Antibody variants against a bacterial plasmid stabilization protein

The target was a bacterial plasmid stabilization protein with this sequence: MSVRYTPRARRHLDGIAAFISAHNEEAARRVGVRIRETIELLAEFPRMGHKGTVSHTLEMVVPGLPFIVVYRVDSNGGQENLIVLGIYHCAQLRPAKSQ

The starting antibody Fv, numbered sequentially along each chain, was: VH: EVQLVQSGPELKKPGASVKVSCKASGYTFTDAVMNWVRQAPGQGLEWMGWIYPRNGESTYADDFKGRFVFSLDTSVSTAYLQISSLKAEDTAVYYCERLKGTSNWGQGTLVTVSS VL: DIQVTQSPSSLSASVGDRVTITCITSTDVDGLFNWYQQKPGKVPKLLISGVTKLQPGVPSRFSGSGSGTDFTLTISSLQPEDVATYYCLQAFSIPVTFGQGTKVEIK

Structure prediction before any mutation:
Amino acid sequence: MSVRYTPRARRHLDGIAAFISAHNEEAARRVGVRIRETIELLAEFPRMGHKGTVSHTLEMVVPGLPFIVVYRVDSNGGQENLIVLGIYHCAQLRPAKSQ
Amino acid sequence: EVQLVQSGPELKKPGASVKVSCKASGYTFTDAVMNWVRQAPGQGLEWMGWIYPRNGESTYADDFKGRFVFSLDTSVSTAYLQISSLKAEDTAVYYCERLKGTSNWGQGTLVTVSS
Amino acid sequence: DIQVTQSPSSLSASVGDRVTITCITSTDVDGLFNWYQQKPGKVPKLLISGVTKLQPGVPSRFSGSGSGTDFTLTISSLQPEDVATYYCLQAFSIPVTFGQGTKVEIK
């Protein structure tokens, strides 16, 4: 199935890439490959992810990395599309510390 | 030459707010990540988070979610750190760091919170 | 959070000595590991990024090594201008964490 990214997901990817490459360009390349490979696998097997906290969303932890792909599958005239809604660092999904 | 020039020292009472500025020059402001780092007196370095001026995406360490807000004014190539509801334990030097392969630091801004 | 244990907390050495500073992370950080120098009264300065990449203008007596969870900063021949506190940093996982620092002094 085809893969589409929301503007939010694109901004998340751009920020992650900028942050990692600022420290280590080779590491940024490896992380980018691993995220893309995970999304491609989800396009083949969309039910590999688990049910997200938001209705009608799925989540998949990128293997070996602290990132979560949040996505959904849309049906449009018998064609299915994988819609990447966001890519979050696992820490971003934790609530703020009280105090 | 890359320069980050921060606003001057601040003396505040508990409960007040402060806004630290970090004006960048010598590079394209939207091309590099901006980190914020805190150093309490006599203590080590503590990463607070980062903001990406190209798209405004930011991330905070857990201890800095809430009262600490990063913002930008790209028209004047300036990053800001706002701290609300100041506490005595917020007393520290606050640094901005531009990072893109190489690193440049602002001179630091001492924020003192004292009753 | 990734724990970063830096050792020693301080050391005293003679000019010309070989100095090593060690950081151990609680998990593999995939080469997202830096070393910083902060001289007394000065702002921090990046010395080494990506475990081994010496920053422009940093003297060749500084080197970084390590992999996985074990990382070392080496000063091959300590000079008077190297008196500083040295910090390691992992940037693999949020929060990004600095080591506690190593204060290096001349005997």
């Amino acid at each position: 199935m085809s893969v589409r990214y929301t503007p939010r997901a694109r901004r998340h990817l751009d920020g992650i890439a900028a942050f990692i490459s600022a420290h280590n360009e080779e590491a940024a390349r490896r992380v980018g490959v691993r995220i893309r490979e995970t999304i491609e696998l989800l396009a083949e097997f969309p039910r590999m992810g688990h049910k997200g906290t938001v209705s009608h969303t799925l989540e998949m932890v990128v293997p070996g990395l602290p990132f979560i792909v949040v996505y959904r599958v849309d049906s449009n005239g018998g064609q299915e599309n994988l819609i990447v809604l966001g890519i979050y660092h696992c820490a971003q999904l934790r609530p703020a510390k009280s105090q | 030459e890359v320069q980050l020039v921060q606003s001057g020292p601040e003396l505040k009472k508990p409960g007040a707010s402060v806004k630290v500025s970090c004006k960048a020059s010598g590079y394209t402001f939207t091309d590099a990540v901006m980190n914020w780092v805190r150093q309490a007196p006599g203590q080590g370095l503590e990463w607070m988070g980062w903001i990406y001026p190209r798209n405004g995406e930011s991330t905070y360490a857990d201890d800095f979610k809430g009262r600490f807000v990063f913002s930008l004014d790209t028209s004047v190539s300036t990053a800001y750190l706002q701290i609300s509801s100041l506490k005595a334990e917020d007393t520290a030097v606050y640094y901005c760091e531009r990072l893109k392969g190489t690193s440049n630091w602002g001179q630091g801004t001492l924020v003192t919170v004292s009753s | 959070d990734i724990q970063v244990t830096q050792s020693p907390s301080s050391l005293s050495a003679s000019v010309g000595d070989r100095v090593t500073i060690t950081c151990i992370t609680s998990t593999d950080v995939d080469g997202l590991f830096n070393w910083y120098q902060q001289k007394p009264g000065k702002v921090p300065k990046l010395l080494i990024s990506g475990v081994t990449k010496l920053q422009p203008g940093v003297p060749s007596r500084f080197s970084g090594s390590g992999s996985g969870t074990d990382f070392t900063l080496t000063i091959s021949s300590l000079q008077p201008e190297d008196v500083a506190t040295y910090y390691c940093l992992q940037a693999f996982s949020i929060p990004v964490t600095f080591g506690q620092g190593t204060k290096v002094e001349i005997k």

All structures and changes in binding described here were predicted computationally, and none was confirmed by measurement.

The first variant carried heavy-chain L99N, at a CDR-H3 leucine that packed against target A22 and H23. Predicted affinity fell sharply. The complex could not be modelled with confidence, but a short, polar amide was probably a poor substitute for leucine against this helical surface.

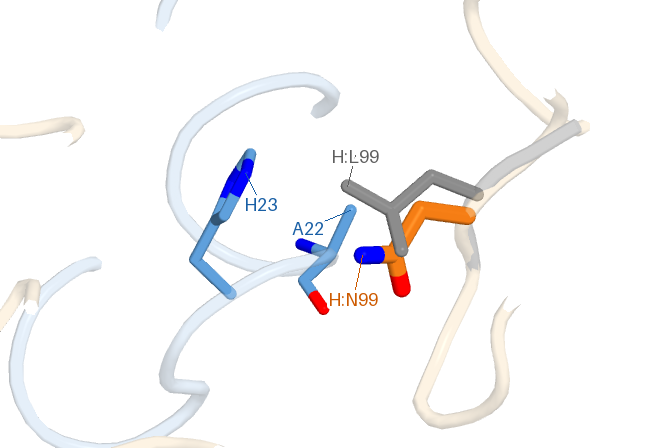
Heavy-chain L99N is shown beside target A22 and H23, with the old side chain gray, the new one orange and the target's residues blue. Dashes in these pictures mark polar contacts in a single prediction; the text counts only contacts that most of the models share.

Heavy-chain Y52R/K100L replaced a tyrosine lying over target D14, G15 and A18, and a lysine that only grazed A22. The pair was predicted to be very damaging, and no reliable binding mode emerged. Glycine and alanine leave a flat patch on a helix, which may suit a ring better than a flexible arginine, though K100L could also have contributed.

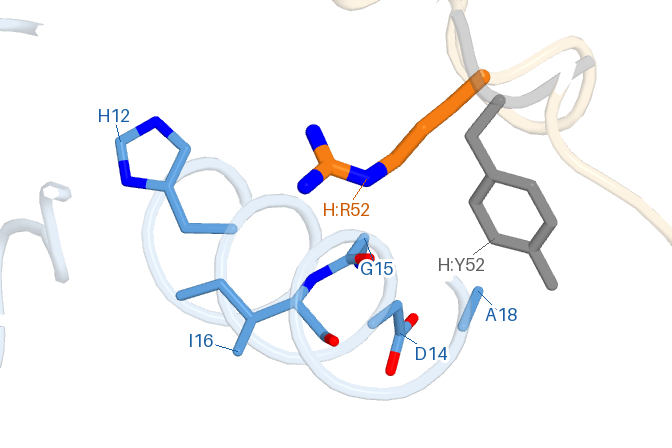
Heavy-chain Y52R, laid onto the earlier design's pose, is shown with target D14, G15 and A18.

The same tyrosine was changed in heavy-chain Y52M/S58T with light-chain S49D; the two serines had been at the fringes of target Q92 and H23, respectively. Predicted affinity was far lower, and the antibody's placement was again uncertain. Losing the ring was a plausible common cause, although neither variant isolated it.

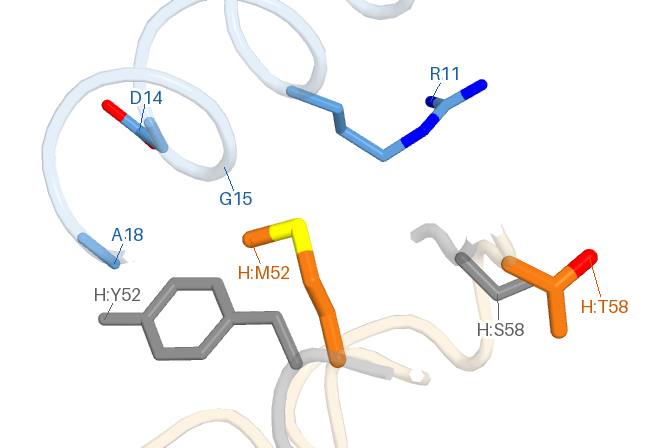
Heavy-chain Y52M/S58T, laid onto the earlier design's pose, is shown near target R11, D14, G15 and A18.

In heavy-chain E57W/G101Y, the glutamate had formed a salt bridge with target R11, and the glycine a backbone-to-backbone hydrogen bond with A22. The combination was predicted to be strongly harmful. The tryptophan packed against target H12, G15, I16 and Q92, while the tyrosine merely brushed S21 and A22. The added surface apparently could not repay the loss of both polar interactions.

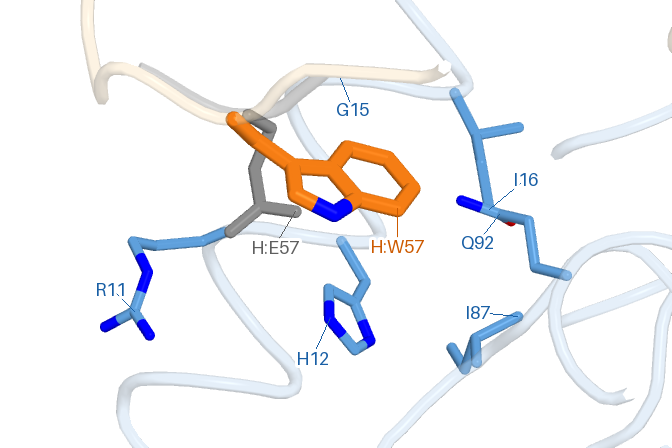
Heavy-chain E57W is shown among target R11, H12, G15, I16 and Q92.

Heavy-chain K100R, marginal to target A22, was then paired with light-chain I94L. This CDR-L3 isoleucine packed on target H89 and A91, and its backbone hydrogen-bonded to H89. Predicted affinity fell steeply. The arginine remained peripheral, and the leucine kept the H89 interactions but lost target A91. Side-chain shape may have mattered, though so small a contact change hardly explained so large a drop.

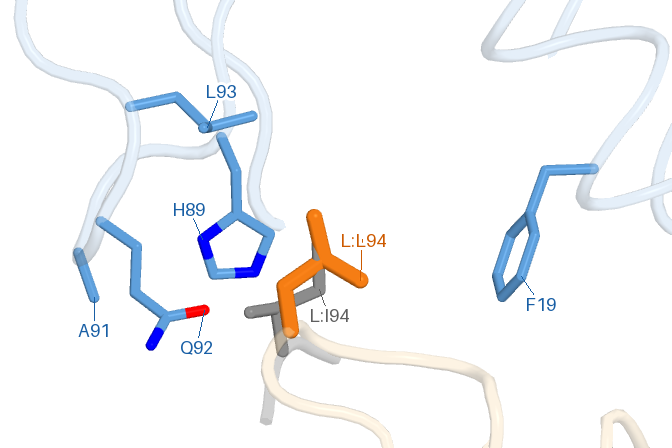
Light-chain I94L is shown with target F19, H89 and A91.

Light-chain A91G/I94L combined that leucine with removal of a methyl group resting on target H23. Predicted affinity was much lower, with no trustworthy model of the complex. Glycine could have left a gap and loosened the loop, but its effect could not be separated from the leucine's.

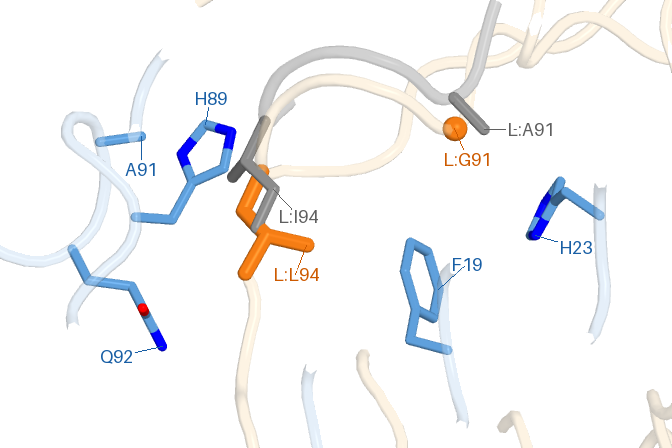
Light-chain A91G/I94L is shown with target F19, H23, H89 and A91.

Next came heavy-chain V33I with light-chain N34D. The valine touched target A18, and the asparagine hydrogen-bonded to H23. Predicted affinity rose, and this became the working design. The longer isoleucine reached target F19 as well as A18, and the aspartate kept the bond to H23. Fuller hydrophobic packing, a charged acceptor for the histidine, or both could account for the gain.

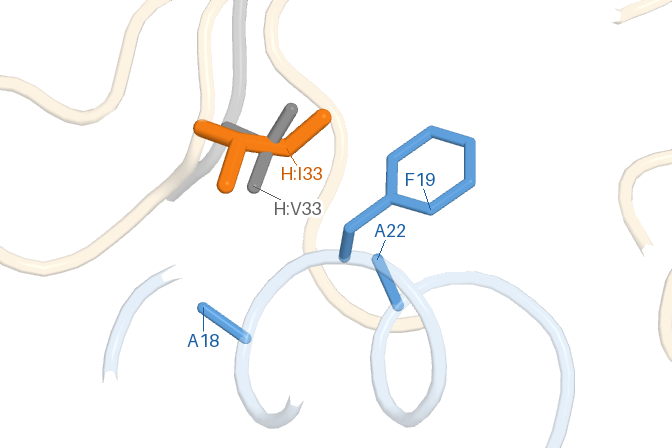
Heavy-chain V33I is shown against target A18, F19 and A22.

On that background, heavy-chain E57P/T59D was combined with light-chain A91G. The glutamate had engaged target R11 and H12, the threonine Q92, and the alanine F19 and H23. These mutations were predicted to be severely damaging. The aspartate added a hydrogen bond to target Q92, but proline gave up the salt bridge and the bond to H12, and glycine withdrew from both rings. Either loss could have been costly.

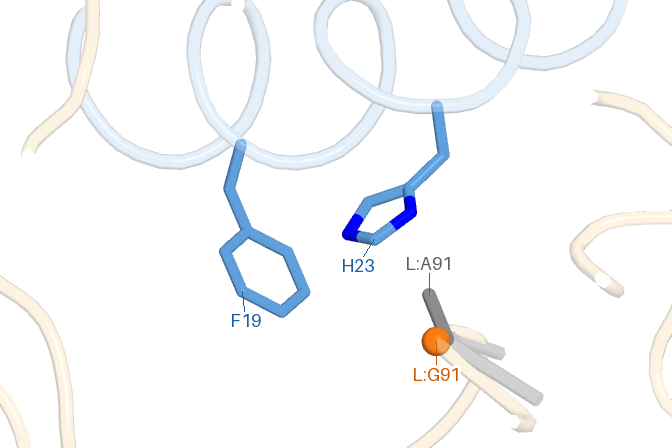
Light-chain A91G is shown beside target F19 and H23.

Heavy-chain N35T with light-chain D34E altered an asparagine at the edge of target F19 and the aspartate bonded to H23. The pair was predicted to be harmless but brought no gain, so the working design stood. The threonine made no lasting contact, while the glutamate kept the hydrogen bond and also packed on H23, suggesting room for either acid.

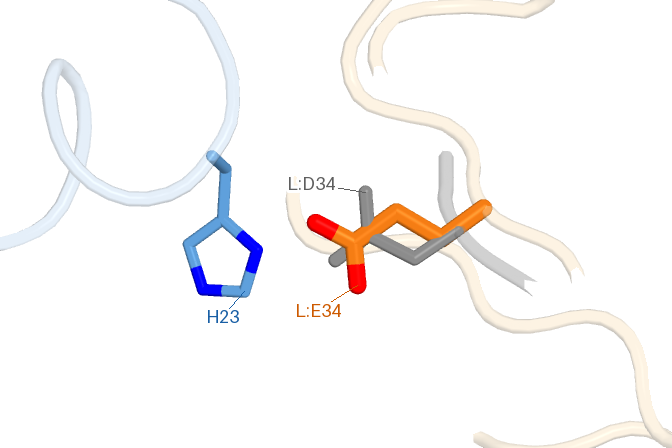
Light-chain D34E is shown with target H23.

Light-chain I94F, on its own, replaced the isoleucine against target H89 and A91. It was predicted to be advantageous and was carried forward. The phenylalanine kept the backbone bond and packing at H89 and exchanged target A91 for F19. Fitting a ring against these aromatic residues evidently outweighed the loss of peripheral contacts with target Q92 and R94.

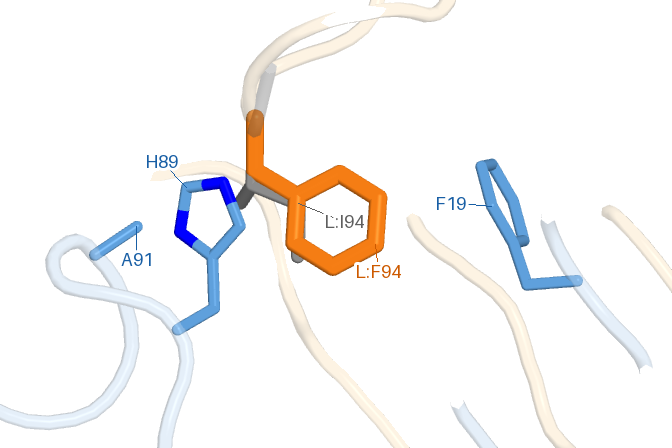
Light-chain I94F is shown with target F19, H89 and A91.

Heavy-chain S58N, just within reach of target Q92, came with light-chain L32W, where the leucine packed on I20 and A27. Predicted affinity fell a long way. The asparagine stayed marginal, and the tryptophan kept the leucine's partners and added target V31. The contacts did not explain the result, though the bulky indole may have strained the fit.

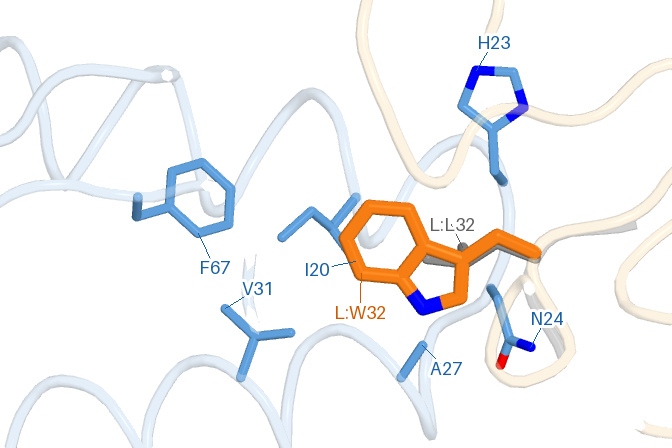
Light-chain L32W is shown with target I20, A27 and V31.

Of the residues changed in light-chain S49G/F92Y/P95I, the serine skimmed target H23, the phenylalanine packed on L65 and P66, and the proline had no stable contact. Predicted affinity was lower. The glycine lost touch with the target, the tyrosine bonded to the G64 backbone but left L65, and the isoleucine reached target A91. Despite new contacts nearby, removing the proline may have unsettled CDR-L3.

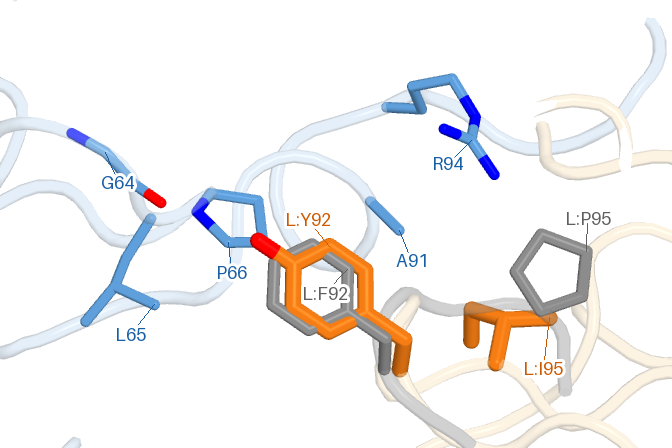
Light-chain F92Y/P95I is shown with target G64, L65, P66 and A91.

Light-chain G50Y put a large ring where glycine had lightly touched target H23 and N24. This was predicted to be harmful. The tyrosine packed on target N24 and A27 and hydrogen-bonded to R30, but light-chain D30 and G31 lost their backbone bonds to target R30 and N24. Its bulk probably displaced the neighbouring CDR-L1.

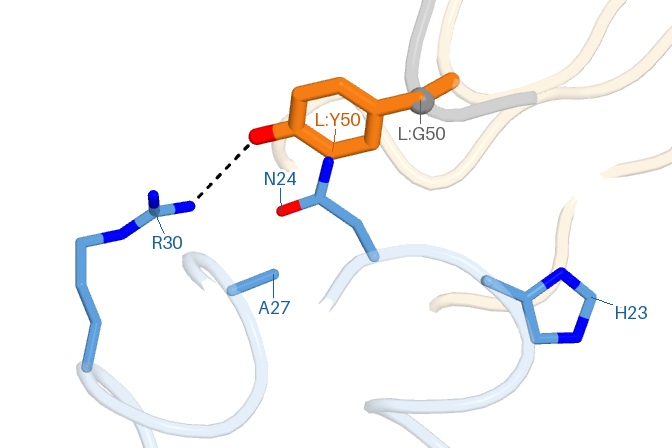
Light-chain G50Y is shown with target N24, A27 and R30.

Heavy-chain N55Q/L99R/K100Y changed an asparagine that packed on target R11 and bonded to its backbone, the leucine on A22 and H23, and the outlying lysine. Predicted affinity fell. The glutamine kept the asparagine's contacts, the tyrosine stayed peripheral, and the arginine preserved the packing while hydrogen-bonding to both partners. Burying its charge may have cost more than those bonds returned, and heavy-chain E57 also lost its packing on target R11.

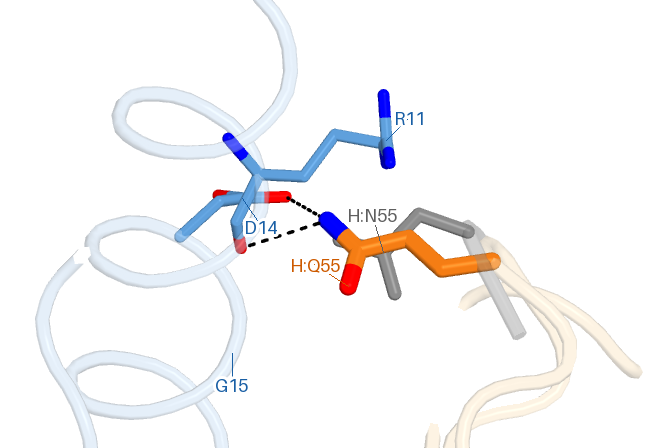
Heavy-chain N55Q is shown near target R11, D14 and G15.

Heavy-chain N55Y was then combined with light-chain D30I/G50A. The asparagine sat on target R11, the aspartate made a salt bridge and backbone bond with R30, and the glycine lay near H23 and N24. Predicted affinity was higher, and all three mutations entered the working design. The tyrosine packed on target R11 and D14 and hydrogen-bonded to D14, the alanine packed on N24, and the isoleucine gave up R30 for glancing contacts. The tyrosine and small alanine seemed the likelier contributors, but neither was tested alone.

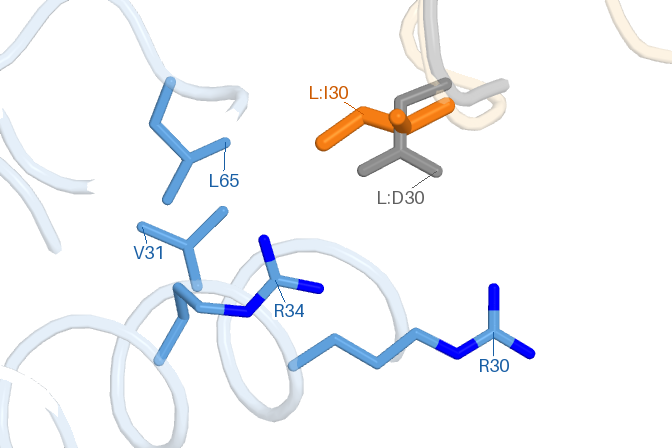
Light-chain D30I is shown near target R30, V31 and L65.

Heavy-chain W50F/Y55L with light-chain F92Y altered the tryptophan over target G15 and F19, the newly introduced tyrosine on R11 and D14, and the phenylalanine on L65 and P66. The set was predicted to be damaging. The smaller heavy-chain residues lost target G15 and D14, respectively, which probably outweighed the light-chain tyrosine's added bond to the G64 backbone.

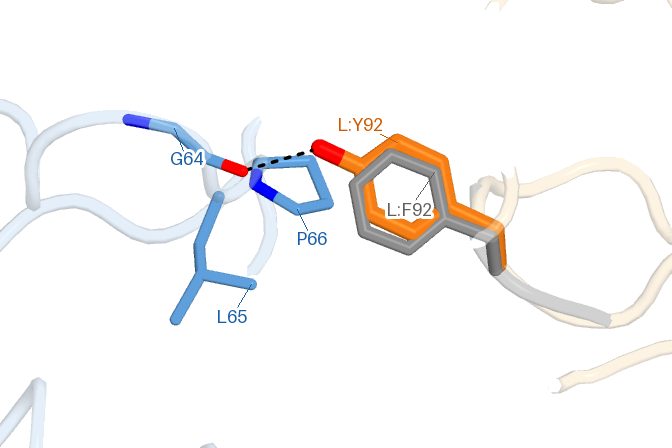
Light-chain F92Y is shown with target G64, L65 and P66.

Heavy-chain I33V with light-chain I30L/F94L changed the isoleucine spanning target A18, F19 and A22, the loosely engaged CDR-L1 isoleucine, and the phenylalanine on F19 and H89. Predicted affinity was lower. The valine reached only target A18, light-chain L30 stayed marginal, and light-chain L94 kept the same partners with a smaller side chain. Thinner packing around target F19 was the likely cost.

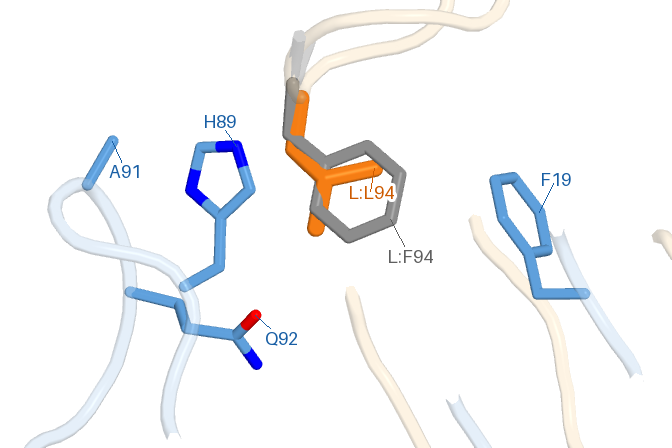
Light-chain F94L is shown with target F19, H89 and A91.

The best design overall therefore carried heavy-chain V33I/N55Y and light-chain D30I/N34D/G50A/I94F. Its interface was modelled confidently, and its predicted affinity was far higher than at the start. Its sequence was: VH: EVQLVQSGPELKKPGASVKVSCKASGYTFTDAIMNWVRQAPGQGLEWMGWIYPRYGESTYADDFKGRFVFSLDTSVSTAYLQISSLKAEDTAVYYCERLKGTSNWGQGTLVTVSS VL: DIQVTQSPSSLSASVGDRVTITCITSTDVIGLFDWYQQKPGKVPKLLISAVTKLQPGVPSRFSGSGSGTDFTLTISSLQPEDVATYYCLQAFSFPVTFGQGTKVEIK

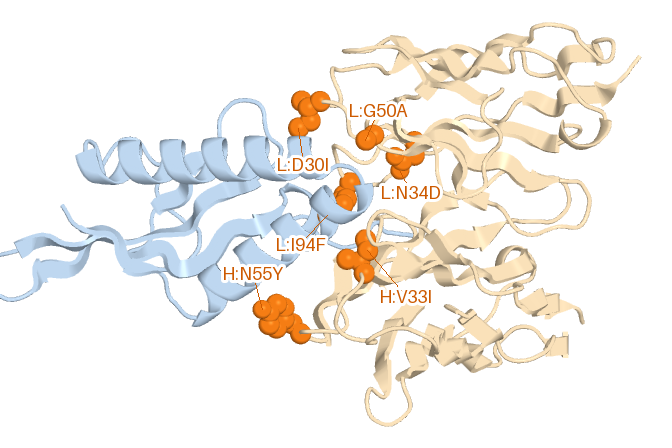
The final complex is shown with the target pale blue, the antibody pale orange and the side chains that differ from the start as orange spheres.

The predictions favored close hydrophobic packing on the target helix from G15 to H23. Heavy-chain I33 and W50 and light-chain A91, V96 and F94 surrounded target F19, with the last also holding H89; the aromatic ring at light-chain 94 was the only gain traced to a single mutation. Heavy-chain Y52 covered target G15 and A18, and heavy-chain L99 covered A22 and H23, while light-chain L32 and F92 met the I20/A27 and L65/P66 patches. The favored polar partners were an acid at light-chain 34 for target H23, heavy-chain E57 for R11, heavy-chain Y55 for D14 and the heavy-chain G101 backbone for A22. The salt bridge to target R30 appeared dispensable.

The predictions argued against asparagine at heavy-chain 99 and against tyrosine at light-chain 50, where alanine fitted. With less certainty, since the mutations came in groups, they also disfavored replacing heavy-chain Y52 or E57 and placing tryptophan at light-chain 32, glycine at 91, tyrosine at 92 or leucine at 94. New contacts generally did not pay when they displaced established ones.